Client: What is the target, and how does the starting design sit on it?

Consultant: The target is Immunity protein 42 from Actinomycetes, possibly just one domain of it.

Client: Its sequence is: MTQRFGDRARFCVEIGEITPPSMRTVDLWAGGKWLTTDDNTVFLPVFINFLRSTAAQVDRRDVSPCPFPERSPEEIFRLLYADDETDFREQFWLLHWGETVDNVTSYVYLDGDDLVIVFSFWRADRPIPEDLGKVFVARIPPDEFVVVLEQAADLLDQTTGVF

The starting design, a 77-residue minibinder, is: MSEFEELLERALELLREQIQEYRQRKRGRSNSKSIALEALQSVYKRLRKEHPDIDDEEIDEVFLAAYRLIQRAASRR

This is the structural model for those sequences.
Amino acid sequence: MTQRFGDRARFCVEIGEITPPSMRTVDLWAGGKWLTTDDNTVFLPVFINFLRSTAAQVDRRDVSPCPFPERSPEEIFRLLYADDETDFREQFWLLHWGETVDNVTSYVYLDGDDLVIVFSFWRADRPIPEDLGKVFVARIPPDEFVVVLEQAADLLDQTTGVF
Amino acid sequence: MSEFEELLERALELLREQIQEYRQRKRGRSNSKSIALEALQSVYKRLRKEHPDIDDEEIDEVFLAAYRLIQRAASRR
């Protein structure tokens, strides 16, 4: 029923049921946390574009390096989140995937051989209320992240047949 | 004929409004193509939710046309 690409403890895309011909359910996981709790339905042509564009960006290593090498990932999140006076934090926005991930504040940077995703949940209606206010961290090799996104995009392309 | 054009016109109006909202929230590194695609997905889902009886093929055709326009505009840059 659900096809899974990747590892929930790192980064994972799960492809679910088709809902009318241009939509499908997609669940995203990072660091053992379910991201798409608010809205897990995607408009296929747009979402496939998101997956492939992000994969290409990471494949060419167009991702900013760690901004504060002496700080923990949680400290980095809090420093970036607190800086609402400049646009410095915006270079760490990788997941431009629309409202399916708008319930998550995330920053992504390269740290050695890892893509590091630091994130938090800000909406009070999250069905897992113990997550609110906490910072979570996922680490995944960039090449593995690219494979996960491209495999998910390939499956979605097979099932649409239009794009 | 006029029904498709009315739906397209309504969809484009909502898309313009959603893009404006996203630009106010997502200053800086987000590019125009990314913002437009995010807005397109949001408007698609909103219209389907608000108008559950809308013809699936008609709304999909409208939004695929809009998607292609966004892709063409991005390619010229």

Consultant: Every structure and binding effect here is computed, not measured. The binder's second and third helices cover a nonpolar target patch formed by F43, P45, V46 and F50. Binder Q41 hydrogen-bonds to the backbone of target F43, and binder K45 forms a salt bridge with target D39. On the flanks, binder Y22 and S42 reach target E99, and binder D60 reaches target S22. Each trial is compared with the parent, the best design so far.

Client: What does L40N, in the second helix, do?

Consultant: Predicted affinity decreases. Leucine grazes target F43 and V46. Asparagine rests against V46, but neighbouring binder Q41 loses its hold on both, despite new contacts elsewhere. A polar amide probably suits this greasy patch poorly.

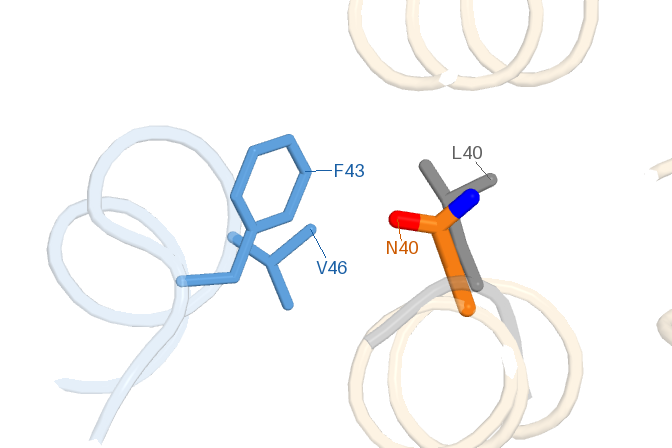
L40N beside target F43 and V46, with the old side chain gray, the new one orange and target residues blue. Throughout, dashed lines are the polar contacts of just the one model drawn; the discussion ignores those that don't recur across predictions.

Client: And E38I, on the same helix?

Consultant: It is predicted to bind worse. Glutamate lies against target F50 and G98, while isoleucine keeps only F50. The shorter, branched side chain may be unable to span the site.

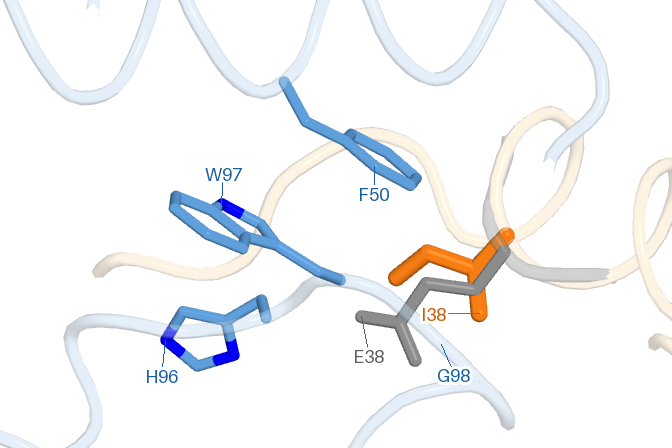
E38I with target F50, H96, W97 and G98.

Client: What about H51Y together with E57Y?

Consultant: Computed binding goes down. Binder Y57, in the third helix, gains contact with target P21, while loop position 51 stays off the target. Binder Q41 no longer presses against target F43, but this trial cannot separate the changes.

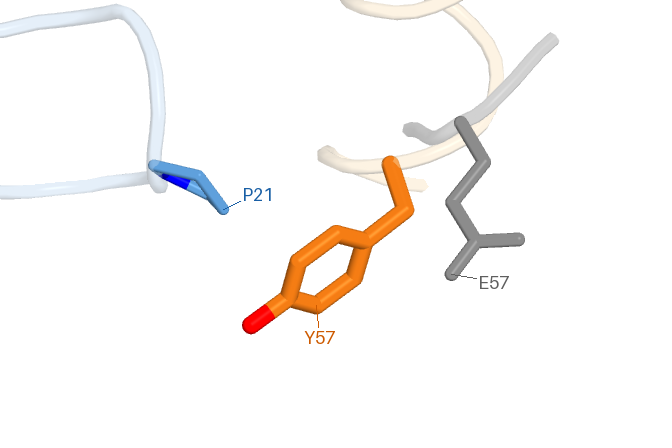
E57Y with target P21.

Client: How does Y67F, in the third helix, fare?

Consultant: Predicted affinity increases, so this becomes the parent. The ring still covers target P45 and V46 and now meets N49 too. Removing the hydroxyl plausibly lets it settle closer to this largely nonpolar surface.

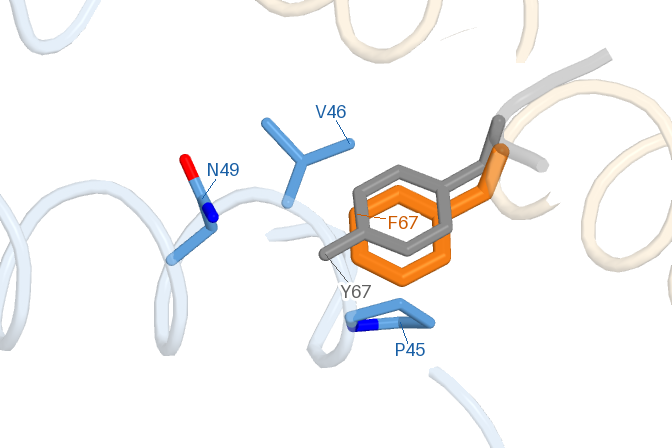
Y67F with target P45, V46 and N49.

Client: And F63Q, one turn earlier?

Consultant: That is predicted to be harmful. Glutamine still touches target F43, but is probably a poorer partner than another aromatic ring. Binder Q41 also slips off the F43 side chain, and binder S42 loses its hydrogen bond to target E99.

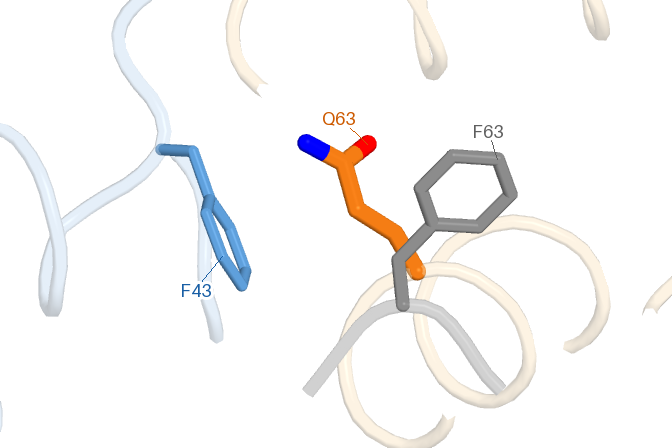
F63Q with target F43, the old binder laid onto the new pose.

Client: What happens with R68K?

Consultant: Computed binding stays about level, and the parent stands. Neither side chain has a lasting hold on the target from this third-helix position, and the positive charge is preserved.

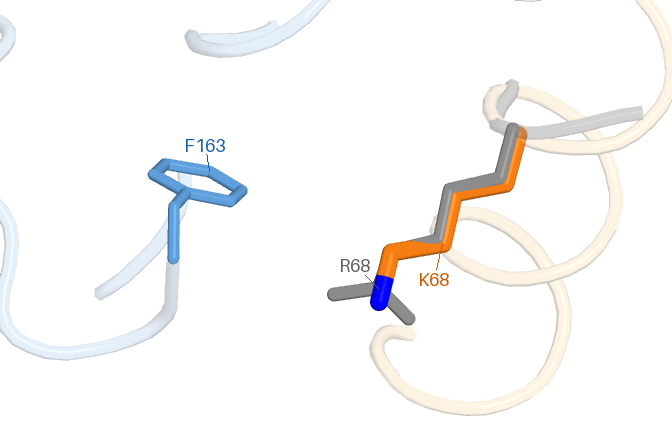
R68K with target F163.

Client: And S30A, in the loop after the first helix?

Consultant: It is predicted to be harmless, but brings no gain and is not kept. Serine only brushes target H96, so little seems lost when alanine drops that contact.

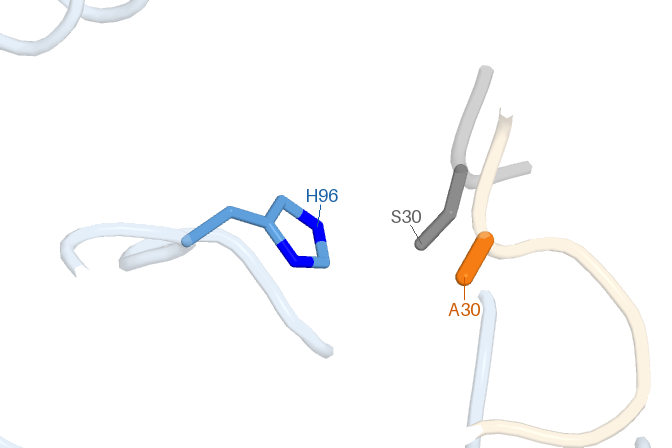
S30A with target H96.

Client: What does Y44F do in the second helix?

Consultant: The design is predicted to bind worse. Both rings lie against target M23 and F43, so the contacts don't explain it. The hydroxyl may be useful where the nonpolar patch meets a target loop.

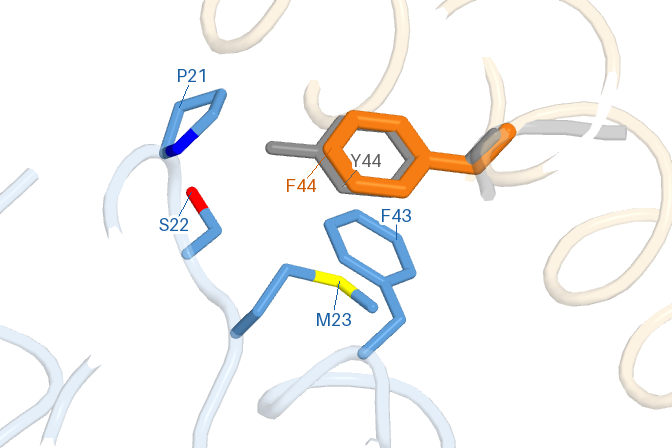
Y44F with target P21, S22, M23 and F43.

Client: What about L40A with Q41L?

Consultant: Predicted affinity decreases sharply, and no reliable bound arrangement emerges. In the parent, both residues face target F43 and V46. Leucine cannot make Q41's hydrogen bond to the F43 backbone, and alanine removes nonpolar bulk. Either loss, or both, could be responsible.

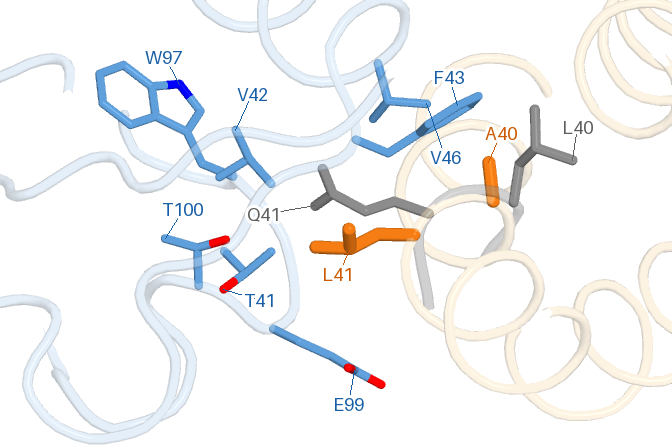
Q41L and L40A with target T41, V42, F43, V46, W97, E99 and T100.

Client: And S34P, early in the second helix?

Consultant: Computed binding goes down. Serine skims target F50 and H96, and proline skims only H96. That contact is faint, so proline's rigid ring and missing backbone NH may matter more.

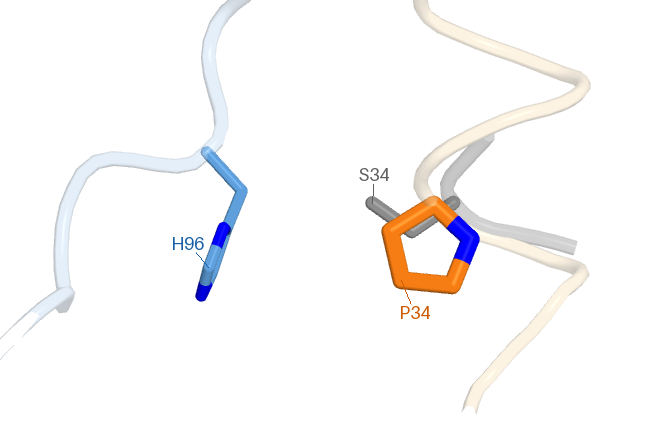
S34P with target H96.

Client: What about D56P, at the start of the third helix?

Consultant: It is predicted to be helpful and is carried forward. Proline touches target P21 more lightly than aspartate does, but binder E57 now meets P21, and binder R48 hydrogen-bonds to the backbone of target P20 and leans on M23. Proline often suits a helix's first turn and may steady this corner.

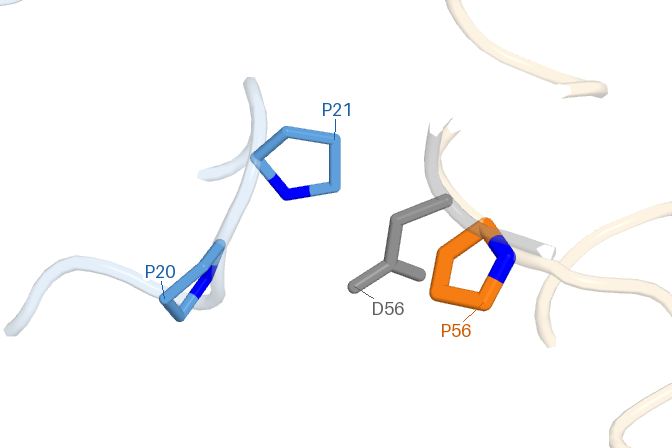
D56P with target P20 and P21.

Client: How does R29Y, in the loop, turn out?

Consultant: Predicted affinity increases, giving a new parent. Arginine starts out against target E90 and Q91. Tyrosine rests on target H96, and its backbone hydrogen-bonds to E90. Binder K26 now engages target W93 and H96, while binder Y22 switches from target E99 to D102. The ring seems to help seat the whole loop.

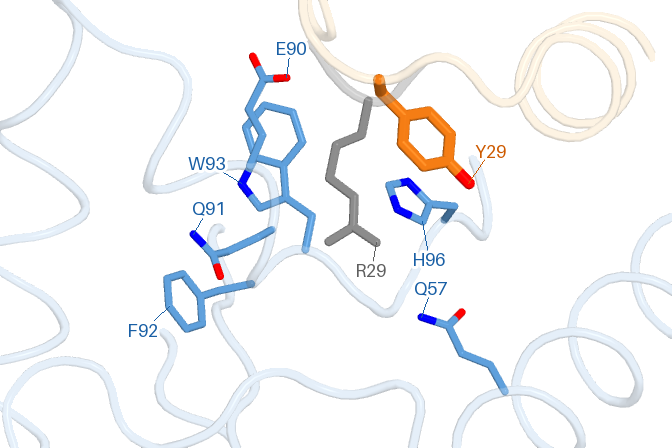
R29Y with target Q57, E90, Q91, F92, W93 and H96.

Client: What does E57Y do by itself?

Consultant: Predicted affinity is essentially unchanged, so the parent stays. Tyrosine touches target P21 as glutamate does. Binder Y44 and R48 gain hydrogen bonds to the P21 backbone, without an evident payoff.

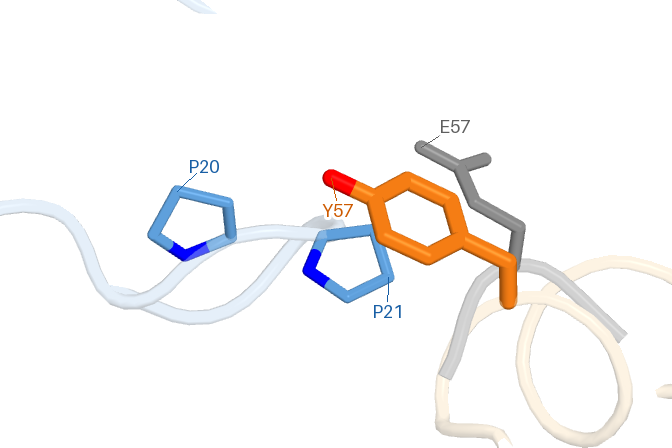
E57Y with target P20 and P21.

Client: And K26V, back in the loop?

Consultant: It is predicted to bind worse. Lysine runs along target W93 and H96 and hydrogen-bonds to H96, whereas valine retains only W93. Binder E38 and Y22 lose contacts too, so lysine's length and polar tip probably support this flank.

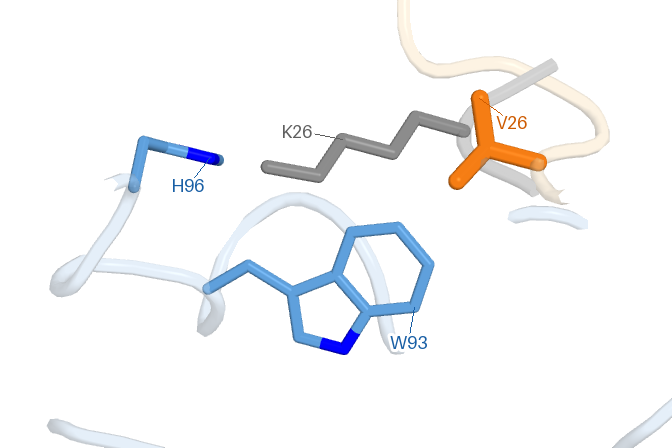
K26V with target W93 and H96.

Client: What about E57Y with A66I, both in the third helix?

Consultant: Computed binding goes up, and both are kept. Y57 again meets target P21, with the same nearby hydrogen bonds, and binder Q41 adds one to the backbone of target W97. Since E57Y alone is neutral on this parent, the gain points to A66I, alone or in combination. Position 66 has no stable target contact, so isoleucine may work by firming up the binder's fold.

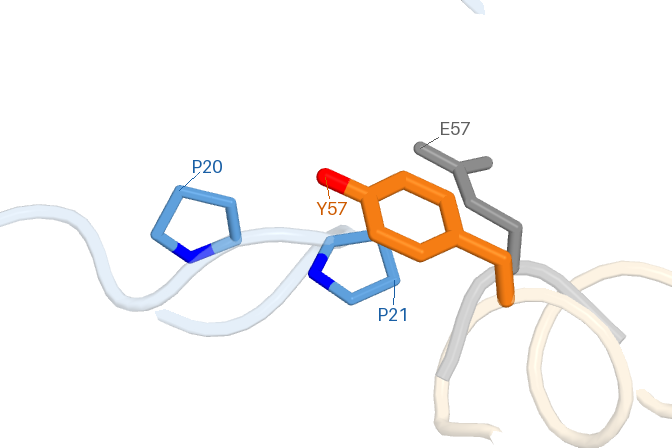
E57Y with target P20 and P21.

Client: How does L64V, on that helix, compare?

Consultant: It is predicted to bind about equally well and is not adopted. The smaller valine keeps target F163 but gives up P45. Binder L40 moves closer to target V46, perhaps compensating.

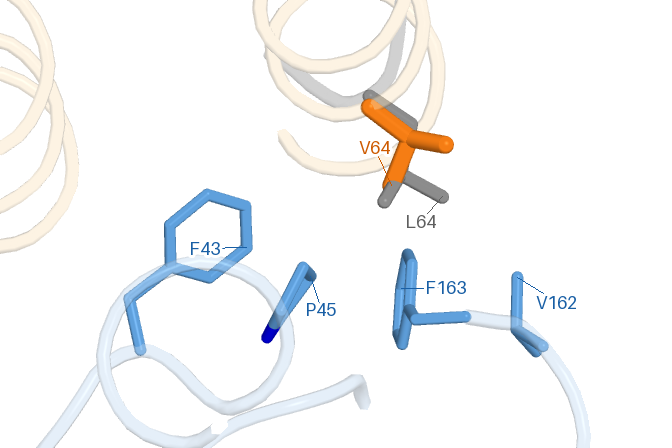
L64V with target F43, P45, V162 and F163.

Client: And L12K with S34N?

Consultant: Computed binding holds steady, as does the parent. Position 12, in the first helix, stays clear of the target. Asparagine improves on serine's light touch by meeting target F50 and hydrogen-bonding to the H96 backbone, but binder Q41 loses its bond to target W97.

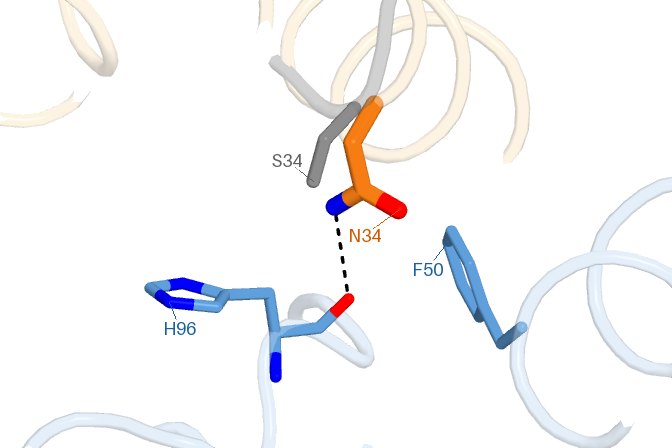
S34N with target F50 and H96.

Client: What happens with Y57M?

Consultant: The change is predicted to be harmless, without displacing the parent. Methionine also lies against target P21. Binder Y44 and R48 lose their hydrogen bonds to that residue's backbone, which suggests those bonds contribute little.

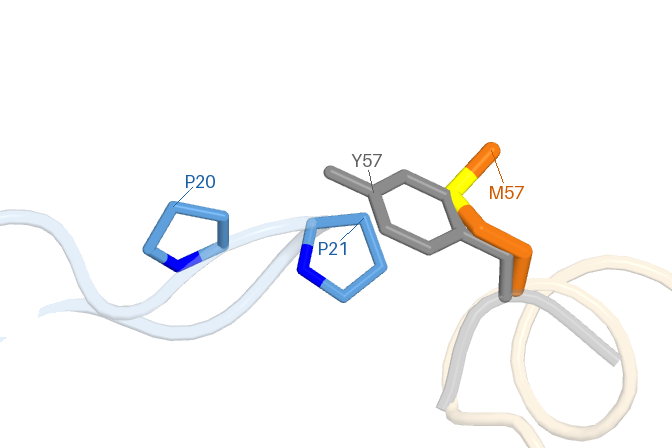
Y57M with target P20 and P21.

Client: And S34N alone?

Consultant: Predicted affinity stays about the same, so it is not kept. Asparagine again reaches target F50 and the H96 backbone, while binder R27 loses a backbone hydrogen bond to target E90. The matching outcome implies that L12K also makes little difference.

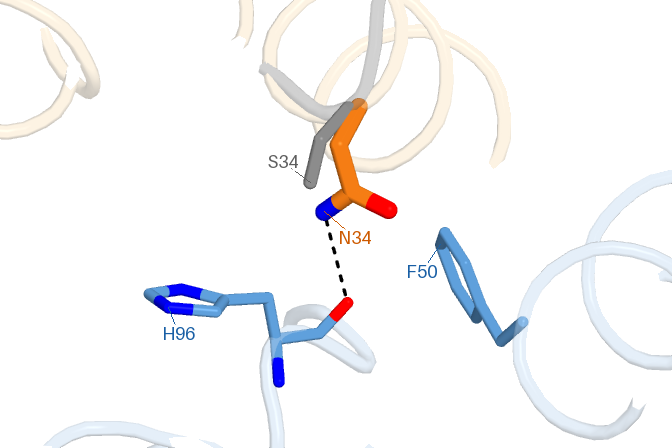
S34N with target F50 and H96.

Client: Which design is best overall?

Consultant: The one carrying R29Y, D56P, E57Y, A66I and Y67F. It is predicted to bind far better than the start, with a confidently modelled interface.

Its sequence is: MSEFEELLERALELLREQIQEYRQRKRGYSNSKSIALEALQSVYKRLRKEHPDIDPYEIDEVFLAIFRLIQRAASRR

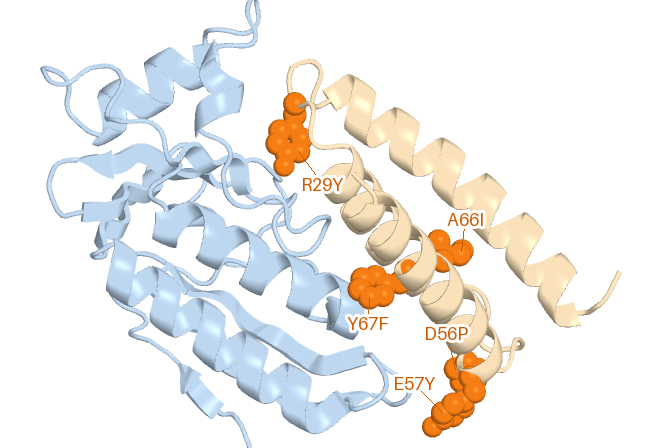
The whole final complex, with the target pale blue, the binder pale orange and side chains that differ from the start as orange spheres.

Client: So what does this target want from a binder?

Consultant: The predictions favor nonpolar cover over target F43, P45, V46 and F50, supplied by binder L37, L40, F63, L64 and F67. Phenylalanine is preferred over tyrosine at binder position 67, but the reverse holds at 44. Within that cover, binder Q41 hydrogen-bonds to the target backbone, and beside it binder K45 pairs with target D39 and E99, though neither is tested alone.

Around target W93, H96 and G98, they favor an aromatic ring at binder position 29 and long, polar-tipped side chains at 26 and 38. Near target P21, they favor proline at binder position 56, while 57 accepts varied side chains. Away from the interface, isoleucine at binder position 66 appears useful.

On the binder, they argue against polar amides at 40 and 63, short branched side chains at 26 and 38, proline at 34 and, most strongly, replacing L40 and Q41 together with alanine and leucine.